# Reading a minibinder's interface with a Rhodococcus metal-binding protein

The target is a TIGR03086 family metal-binding protein from an unclassified Rhodococcus, or possibly one domain of it.

Target sequence: MTAPEQIDPRPIYRGATDWVTTLLRAVREDQHTLSTPCDEFDVLELSSHLVGTGGRIIAIAELGSPDSVSPISPDHDADTYARLADRAQQAWADDALLDKSIAGPWGESTGRFALWAYTNEALVHGWDLAVAIGQP

The site is largely helical, with adjoining loops. It mixes aromatic residues, such as Trp106, Trp116 and Trp127, with acidic ones, such as Asp39, Glu121 and Asp128. The binder has 65 residues and three helices.

Starting binder: MDDLEELSKRLEKAYPRKKKVIIKILGDKDVSDEIIEYLIELNIELLERAPKPGYDDYYEFEAKF

Predicted complex (target, then binder):
Amino acid sequence: MTAPEQIDPRPIYRGATDWVTTLLRAVREDQHTLSTPCDEFDVLELSSHLVGTGGRIIAIAELGSPDSVSPISPDHDADTYARLADRAQQAWADDALLDKSIAGPWGESTGRFALWAYTNEALVHGWDLAVAIGQP
Amino acid sequence: MDDLEELSKRLEKAYPRKKKVIIKILGDKDVSDEIIEYLIELNIELLERAPKPGYDDYYEFEAKF
Repeated sequence: MTAPEQIDPRPIYRGATDWVTTLLRAVREDQHTLSTPCDEFDVLELSSHLVGTGGRIIAIAELGSPDSVSPISPDHDADTYARLADRAQQAWADDALLDKSIAGPWGESTGRFALWAYTNEALVHGWDLAVAIGQP
Repeated sequence: MDDLEELSKRLEKAYPRKKKVIIKILGDKDVSDEIIEYLIELNIELLERAPKPGYDDYYEFEAKF
């Protein structure tokens, strides 16, 4: 089985979250109210959502669902996000989790699907953030 | 069943910004075409799982991720 859905998302998630960490570190406080390409969020709200998603993927690995962690975190800083990204690598270290049944906001899926969904979140919203704060 | 070309057209119709962003980001980061194809397929799967027919509230759906 060599279909694209069998690709291990963990290295890609690491790369995406490393990139988002650099973007969050670049955000200045005077940029918090800038618009982003995502109509739902300004820079502060987008940063808080990124931190929230960082915690939710850990909850999926540890608890089988993200429900205990808000998609909008009270934290929005790079150090919190980086710490969550490191914890996610530890939480997802067991290969068996990639094929385990879990719950997400999209319904029931494999852990592999969930980790790809949150990799997608990091990449797309990383781009939204980069555009908003003028990073290349 | 569904082929990649048909899925790509559905994503572009529903979310032209997202397809553009995925292709741009992954192209700039030198990520393989296989991963790009998978992310397109993933986004179509997420659209099909959205709580409303027709995918008109997908951004609200993603805000809950």

Nothing here is tested at the bench: structures and effects on binding are all a model's predictions. Each trial makes substitutions in the template, the best binder so far, and is compared with it.

## Trial 1: R17L/L46V

Binder Arg17 forms a salt bridge with target Asp128, while Leu46 lies against target Trp106 and Phe113. What happens with leucine at 17 and valine at 46?

Result: The model makes this variant less likely to bind and cannot place it reliably. Losing the charge pair or shortening the hydrophobic side chain could be responsible.

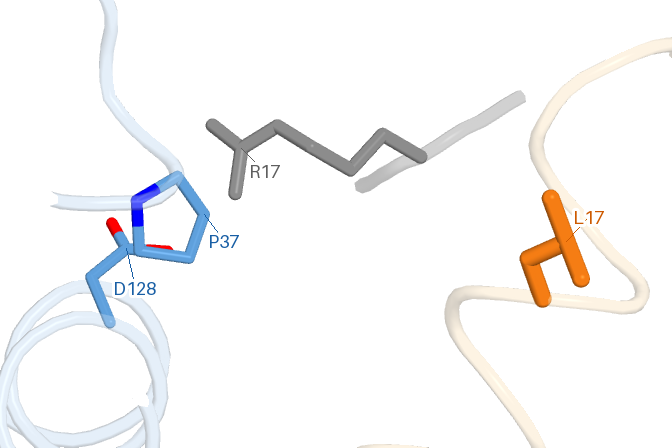
R17L, overlaid on the template's pose, near target Pro37 and Asp128, with the old side chain gray, the new one orange and target residues blue. These views use one predicted model apiece and draw its polar contacts as dashes; the text goes by what most predictions agree on, which may be fewer bonds.

## Trial 2: L42A/K64E

Binder Leu42 sits among target Phe113, Trp116 and Asn120, and Lys64 has a backbone hydrogen bond to target Arg56. How do a smaller side chain and a reversed charge fare?

Result: Binding is predicted to be less likely, with no dependable pose. Alanine probably leaves a gap beside the aromatic rings, though the glutamate may also matter.

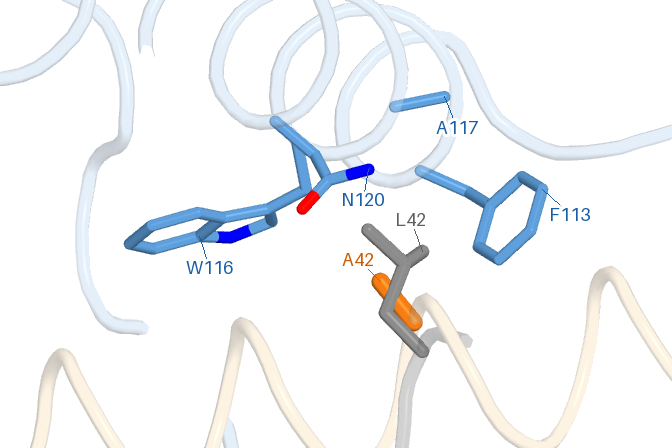
L42A with target Phe113, Trp116 and Asn120.

## Trial 3: K18T/V21M/Y38L/N43L

In the binder's first helix, Lys18 touches target Val124 and Val21 touches Trp127. In the second, Tyr38 meets target Pro4, Glu5 and Trp116, and Asn43 hydrogen-bonds to Asn120. What follows from replacing all four?

Result: By the model, the variant is less likely to bind, and its position is uncertain. Leucine cannot make the asparagine's hydrogen bond, which is one possible cause.

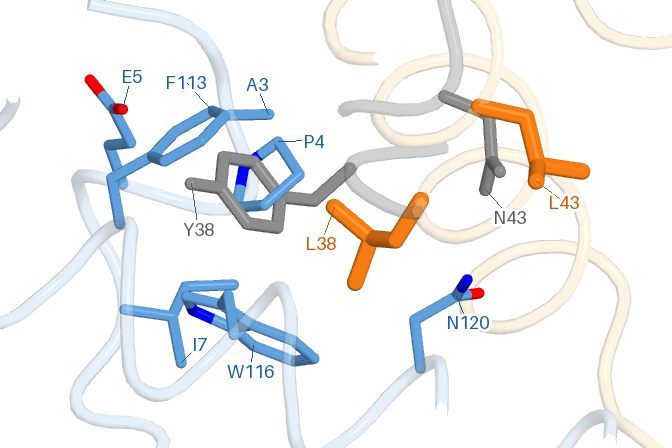
Y38L/N43L with target Pro4, Trp116 and Asn120.

## Trial 4: I25T/F65Y

Binder Ile25 contacts target Trp19, Leu123 and Trp127. The terminal Phe65 nestles among target Pro105, Trp106, Tyr118 and Glu121. What does a hydroxyl group at each position do?

Result: The predicted chance of binding falls, and no clear pose emerges. Either hydroxyl may be costly to bury in largely nonpolar surroundings.

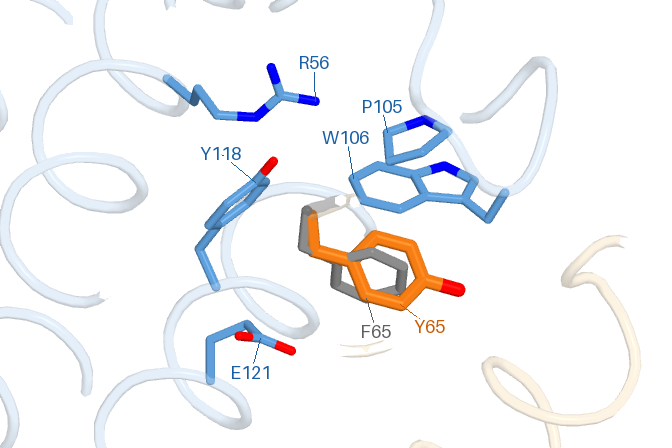
F65Y with target Pro105, Trp106, Tyr118 and Glu121.

## Trial 5: K18I/K64Q

Binder Lys18 rests on target Val124, and Lys64 bonds through the backbone to target Arg56. What if both lysines become neutral?

Result: The model finds this design far more likely to bind, and it becomes the template. Ile18 covers target Leu123 as well as Val124, while Gln64 keeps the backbone bond. The pose shifts: binder Leu11 reaches target Val124, and Lys13 and Ala14 reach Trp127. Binder Arg17 leaves target Asp128, Val21 leaves Trp127 and Ile25 leaves Trp19. Isoleucine plausibly suits this greasy patch better than lysine, but neither substitution is tested alone.

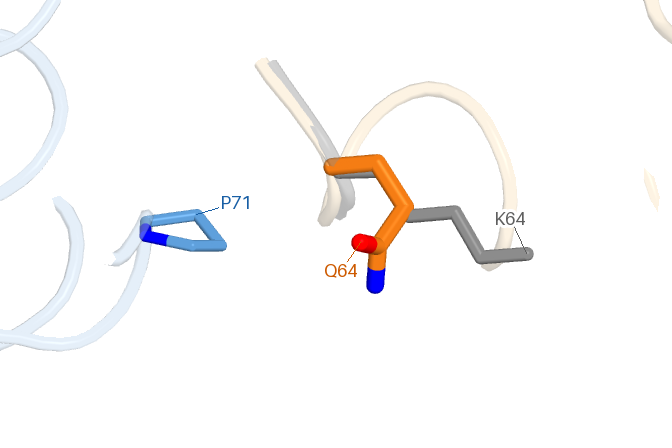
K64Q beside target Pro71.

## Trial 6: L11I/A14G/Y59F/A63Y

Binder Leu11 and Ala14 lie on target Val124 and Trp127, respectively. In the third helix, Tyr59 grazes target Cys38 and Glu40, and Ala63 meets Phe41. How does reshaping both ends play out?

Result: This binder is less likely to bind, by the model. Phe59 settles on target Glu40 and Tyr63 adds Ile72, but Ile11 loses steady contact and Gly14 hardly reaches Trp127. Despite a new contact from binder Ile18 to that ring, the first helix probably fits less well, and glycine also tends to destabilize helices.

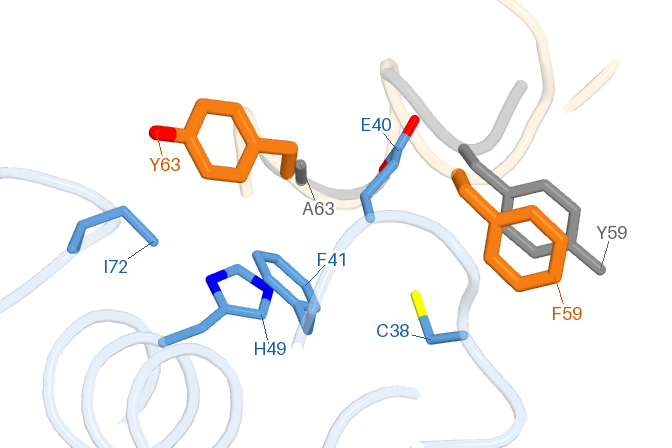
A63Y/Y59F with target Cys38, Glu40, Phe41 and Ile72.

## Trial 7: R17D/I18W/R49F/F61M

Binder Arg17 now lies along target Trp127 and bonds to the Pro136 backbone, while Ile18 covers Leu123 and Val124. Binder Arg49 bonds to the backbone of target Trp106 and Glu108, and Phe61 rests on Pro105 and Trp106. What comes of changing their charges and shapes?

Result: Binding becomes far less likely in the model. Asp17 and Trp18 find hydrogen bonds to target Trp127 and the Leu123 backbone, but binder Leu11 loses Val124. Phe49 cannot make arginine's bonds, and Met61 has no steady partner. The losses around target Trp106 may outweigh the gains.

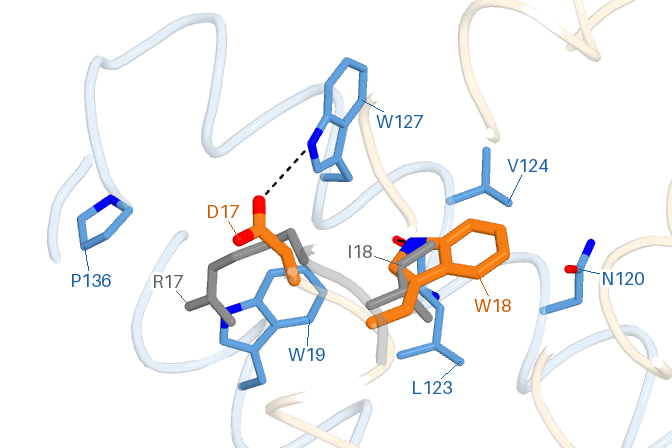
I18W/R17D with target Leu123, Val124, Trp127 and Pro136.

## Trial 8: Y38F/E45Y

Binder Tyr38 contacts target Pro4, Glu5 and Trp116, and Glu45 leans on Phe113. Does removing one hydroxyl and adding a ring matter?

Result: The predicted likelihood of binding is about the same, so the template stays. Both new residues keep their predecessors' partners, suggesting that the hydroxyl at 38 is dispensable and that 45 tolerates a ring.

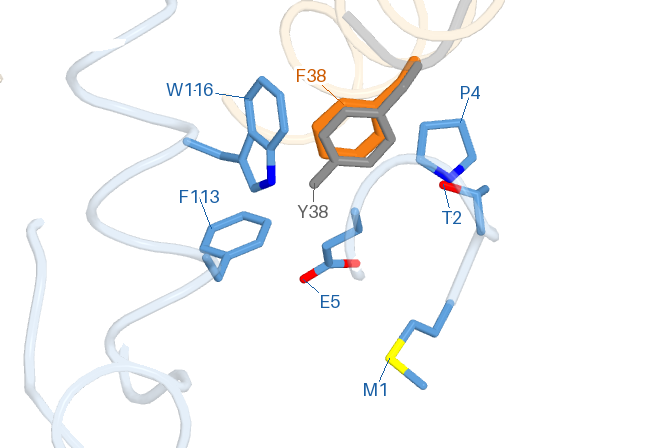
Y38F with target Pro4, Glu5 and Trp116.

## Trial 9: I25F/E34A/R49K/F61M

Binder Ile25 now touches target Ile12 and Gly15, and Glu34 brushes Pro4. Binder Arg49 and Phe61 both contact target Trp106. Where do these four swaps lead?

Result: They leave the binder less likely to bind, by the model. Ala34 rests on target Pro4, but Phe25 loses Ile12 and Met61 again makes no lasting contact. Lys49 retains the charge without the backbone bonds, which may depend on arginine's longer, forked tip.

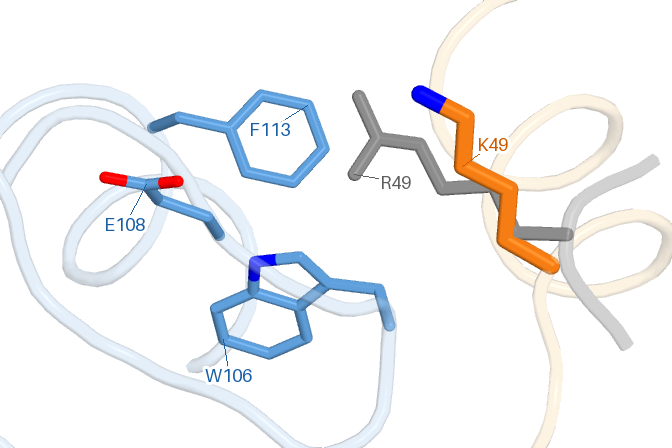
R49K with target Trp106, Glu108 and Phe113.

## Trial 10: Y38F/E45Y/P53L/E62T

Binder Tyr38 and Glu45 face target Trp116 and Phe113, as before. Binder Pro53 has no steady partner, and Glu62 sits near the like charge of target Glu121. What happens when substitutions at 53 and 62 join the earlier pair?

Result: The design is modelled as more likely to bind, and all four substitutions enter the template. Leu53 reaches target Trp106, although binder Leu46 and Arg49 stop packing against it. Thr62 only skims target His49 and Glu121. Since Y38F/E45Y alone changes little, the gain probably involves the new hydrophobic contact, relief of charge repulsion, or both.

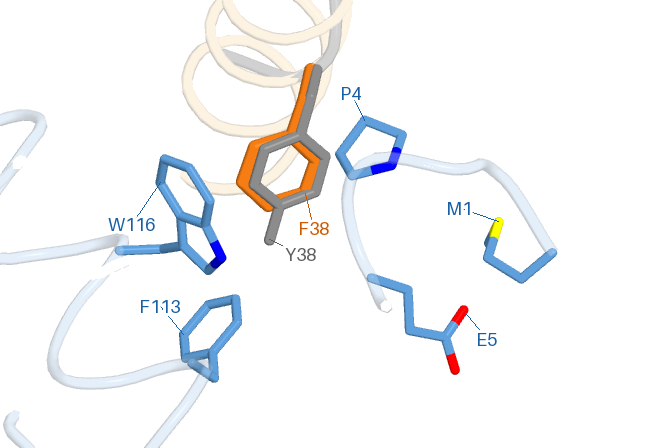
Y38F with target Pro4, Phe113 and Trp116.

## Trial 11: I18M/E34K/L39V/L53F

Binder Ile18 covers target Leu123 and Val124, Glu34 brushes Pro4 and Ile7, Leu39 meets Asn120, and Leu53 meets Trp106. How do three hydrophobic swaps and a charge reversal compare?

Result: The model judges binding far less likely. Phe53 keeps target Trp106, but Lys34 loses contact and Val39 scarcely reaches Asn120. Target Val124 loses both Met18 and binder Leu11, hinting that shape matters here as well as hydrophobicity.

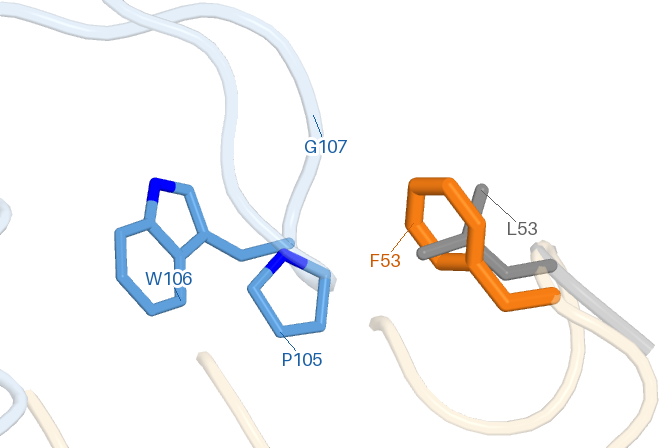
L53F with target Pro105, Trp106 and Gly107.

## Trial 12: T62H/F65Y

Binder Thr62 skims target His49 and Glu121, while Phe65 sits between Trp106 and Tyr118. What do histidine and tyrosine bring?

Result: The variant is predicted to be less likely to bind. His62 hydrogen-bonds to target His49 and Glu121, Tyr65 keeps phenylalanine's contacts, and binder Leu42 loses target Asn120. These contacts do not readily explain the decline.

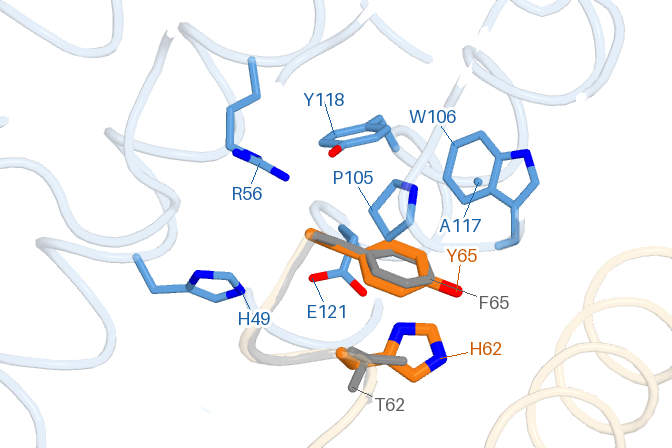
F65Y/T62H with target His49, Trp106, Tyr118 and Glu121.

## Trial 13: R10F/F61Q

Binder Arg10 touches target Cys38 and forms a salt bridge with Asp128. Binder Phe61 lies on target Pro105 and Trp106. What if one position gains a ring and the other loses one?

Result: Modelled binding is far less likely. Phe10 reaches target Val124 and Trp127, but the salt bridge goes, binder Leu11 loses Val124, and Gln61 only grazes Trp106. Each substitution seems to discard chemistry that suits its neighbors.

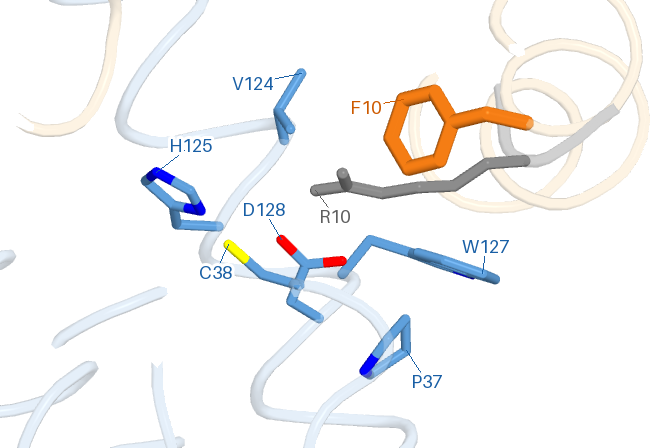
R10F with target Cys38, Val124, Trp127 and Asp128.

## Trial 14: E34K/Y45Q

Binder Glu34 lightly touches target Pro4 and Ile7, and Tyr45 rests on Phe113. How do lysine and glutamine serve here?

Result: By the model, they make binding less likely. Lys34 just brushes target Pro4, Gln45 hardly meets Phe113, and binder Ala63 loses target Phe41. Thinner packing may contribute, though glutamate at 45 does about as well as tyrosine in trial 8.

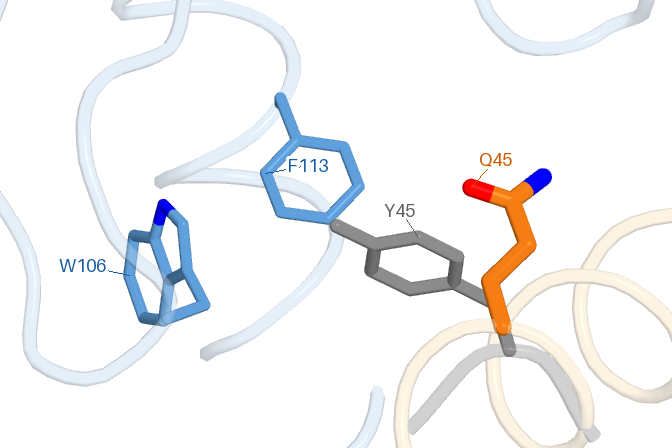
Y45Q with target Trp106 and Phe113.

## Trial 15: I35M/Y59E/Q64Y/F65W

Binder Ile35 sits among target Ile7, Ile12 and Trp116, and Tyr59 grazes Cys38 and Glu40. Binder Gln64 and Phe65 make backbone bonds to target Arg56. What do an acid and a bulkier tail do alongside methionine?

Result: This design is far less likely to bind, according to the model. The tail keeps its bonds and Trp65 adds target Ala117, while Glu59 bonds to the Asp39 backbone, close to its negative charge. Met35 loses both target isoleucines, and binder Leu11 and Leu39 lose their partners, so poorer packing is a plausible cause.

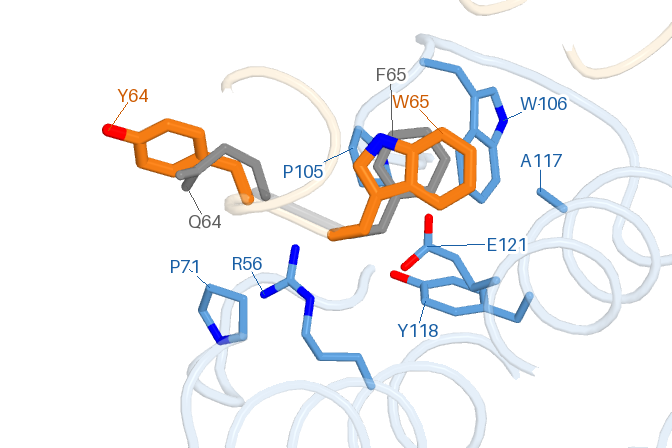
F65W/Q64Y with target Arg56, Trp106, Ala117 and Tyr118.

## Trial 16: E6R/Y59D

Binder Glu6 has no steady partner, and Tyr59 makes only glancing contact with target Cys38 and Glu40. What follows from a positive charge at 6 and a negative one at 59?

Result: The model rates this design more likely to bind, and both substitutions join the template. Arg6 forms a salt bridge with target Asp39, Asp59 rests on Cys38, and binder Arg10 gains target Pro37. The bridge may outweigh Asp59's closeness to the like-charged Asp39, though the two effects are not separated.

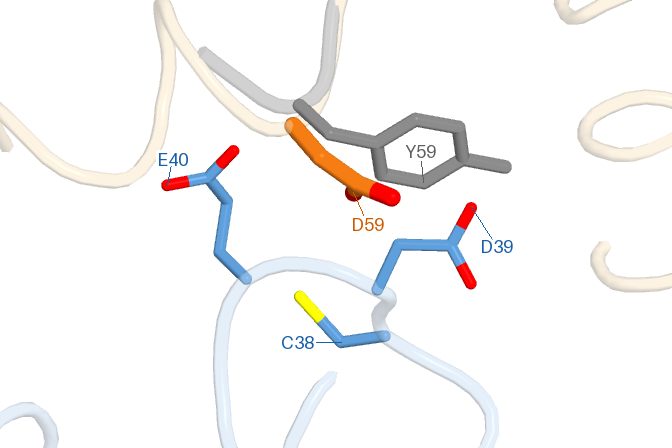
Y59D with target Cys38, Asp39 and Glu40.

## Trial 17: I35V/A63K

Binder Ile35 contacts target Ile7, Ile12 and Trp116, and Ala63 touches Phe41. What comes of trimming one and giving the other a charge?

Result: The modelled chance of binding is essentially unchanged, and the template stays. Val35 keeps isoleucine's partners, and Lys63 adds a salt bridge to target Glu40. Binder Thr62 loses a backbone bond to target His49, perhaps offsetting that gain.

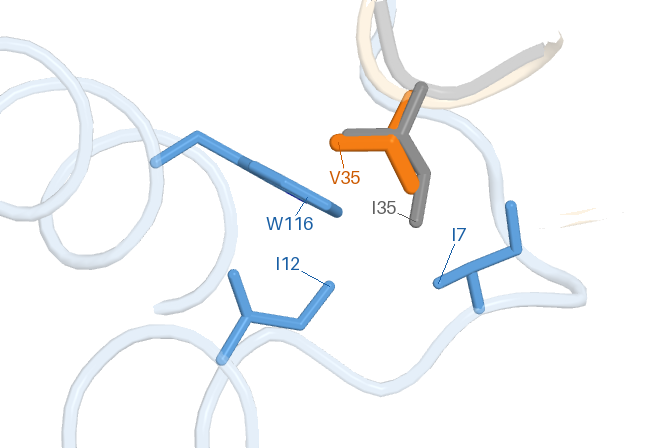
I35V with target Ile7, Ile12 and Trp116.

## What the predictions favor

The best design comes from trial 16 and carries E6R/K18I/Y38F/E45Y/P53L/Y59D/E62T/K64Q. The model places it confidently and finds it far more likely to bind than the start.

Final binder: MDDLERLSKRLEKAYPRIKKVIIKILGDKDVSDEIIEFLIELNIYLLERAPKLGYDDYDEFTAQF

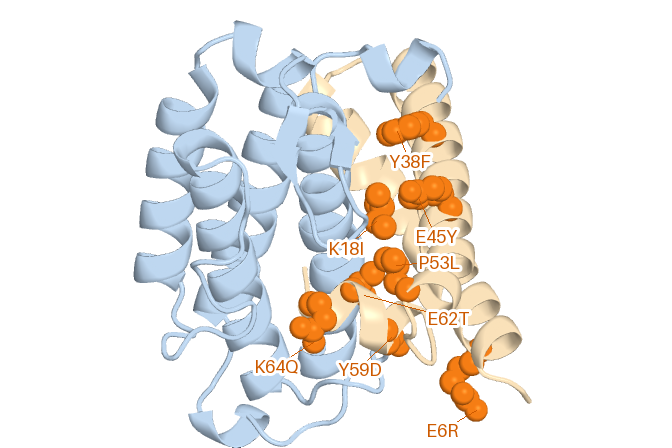
The final complex, with the target pale blue, the binder pale orange and side chains that differ from the start as orange spheres.

Because substitutions come in groups, these preferences are inferences. In the first helix, the predictions favor arginines at 6 and 10 facing target Asp39 and Asp128, with binder Leu11 and Ile18 covering target Val124. Binder Ala14 and Arg17 lie along target Trp127.

In the second helix, they favor a branched hydrophobic residue at 35, a ring at 38 and leucine at 42 around target Trp116, with binder Asn43 bonding to target Asn120. Target Trp106 gathers binder Arg49, Leu53, Phe61 and Phe65. Position 62 appears to suit a small neutral residue near target Glu121, while the tail holds target Arg56 through backbone bonds.

The predictions discourage replacing either phenylalanine at 61 or 65, putting methionine or tryptophan at 18, and giving up arginine's hydrogen bonds at 49. Above all, they discourage new contacts that come at the cost of existing hydrophobic packing.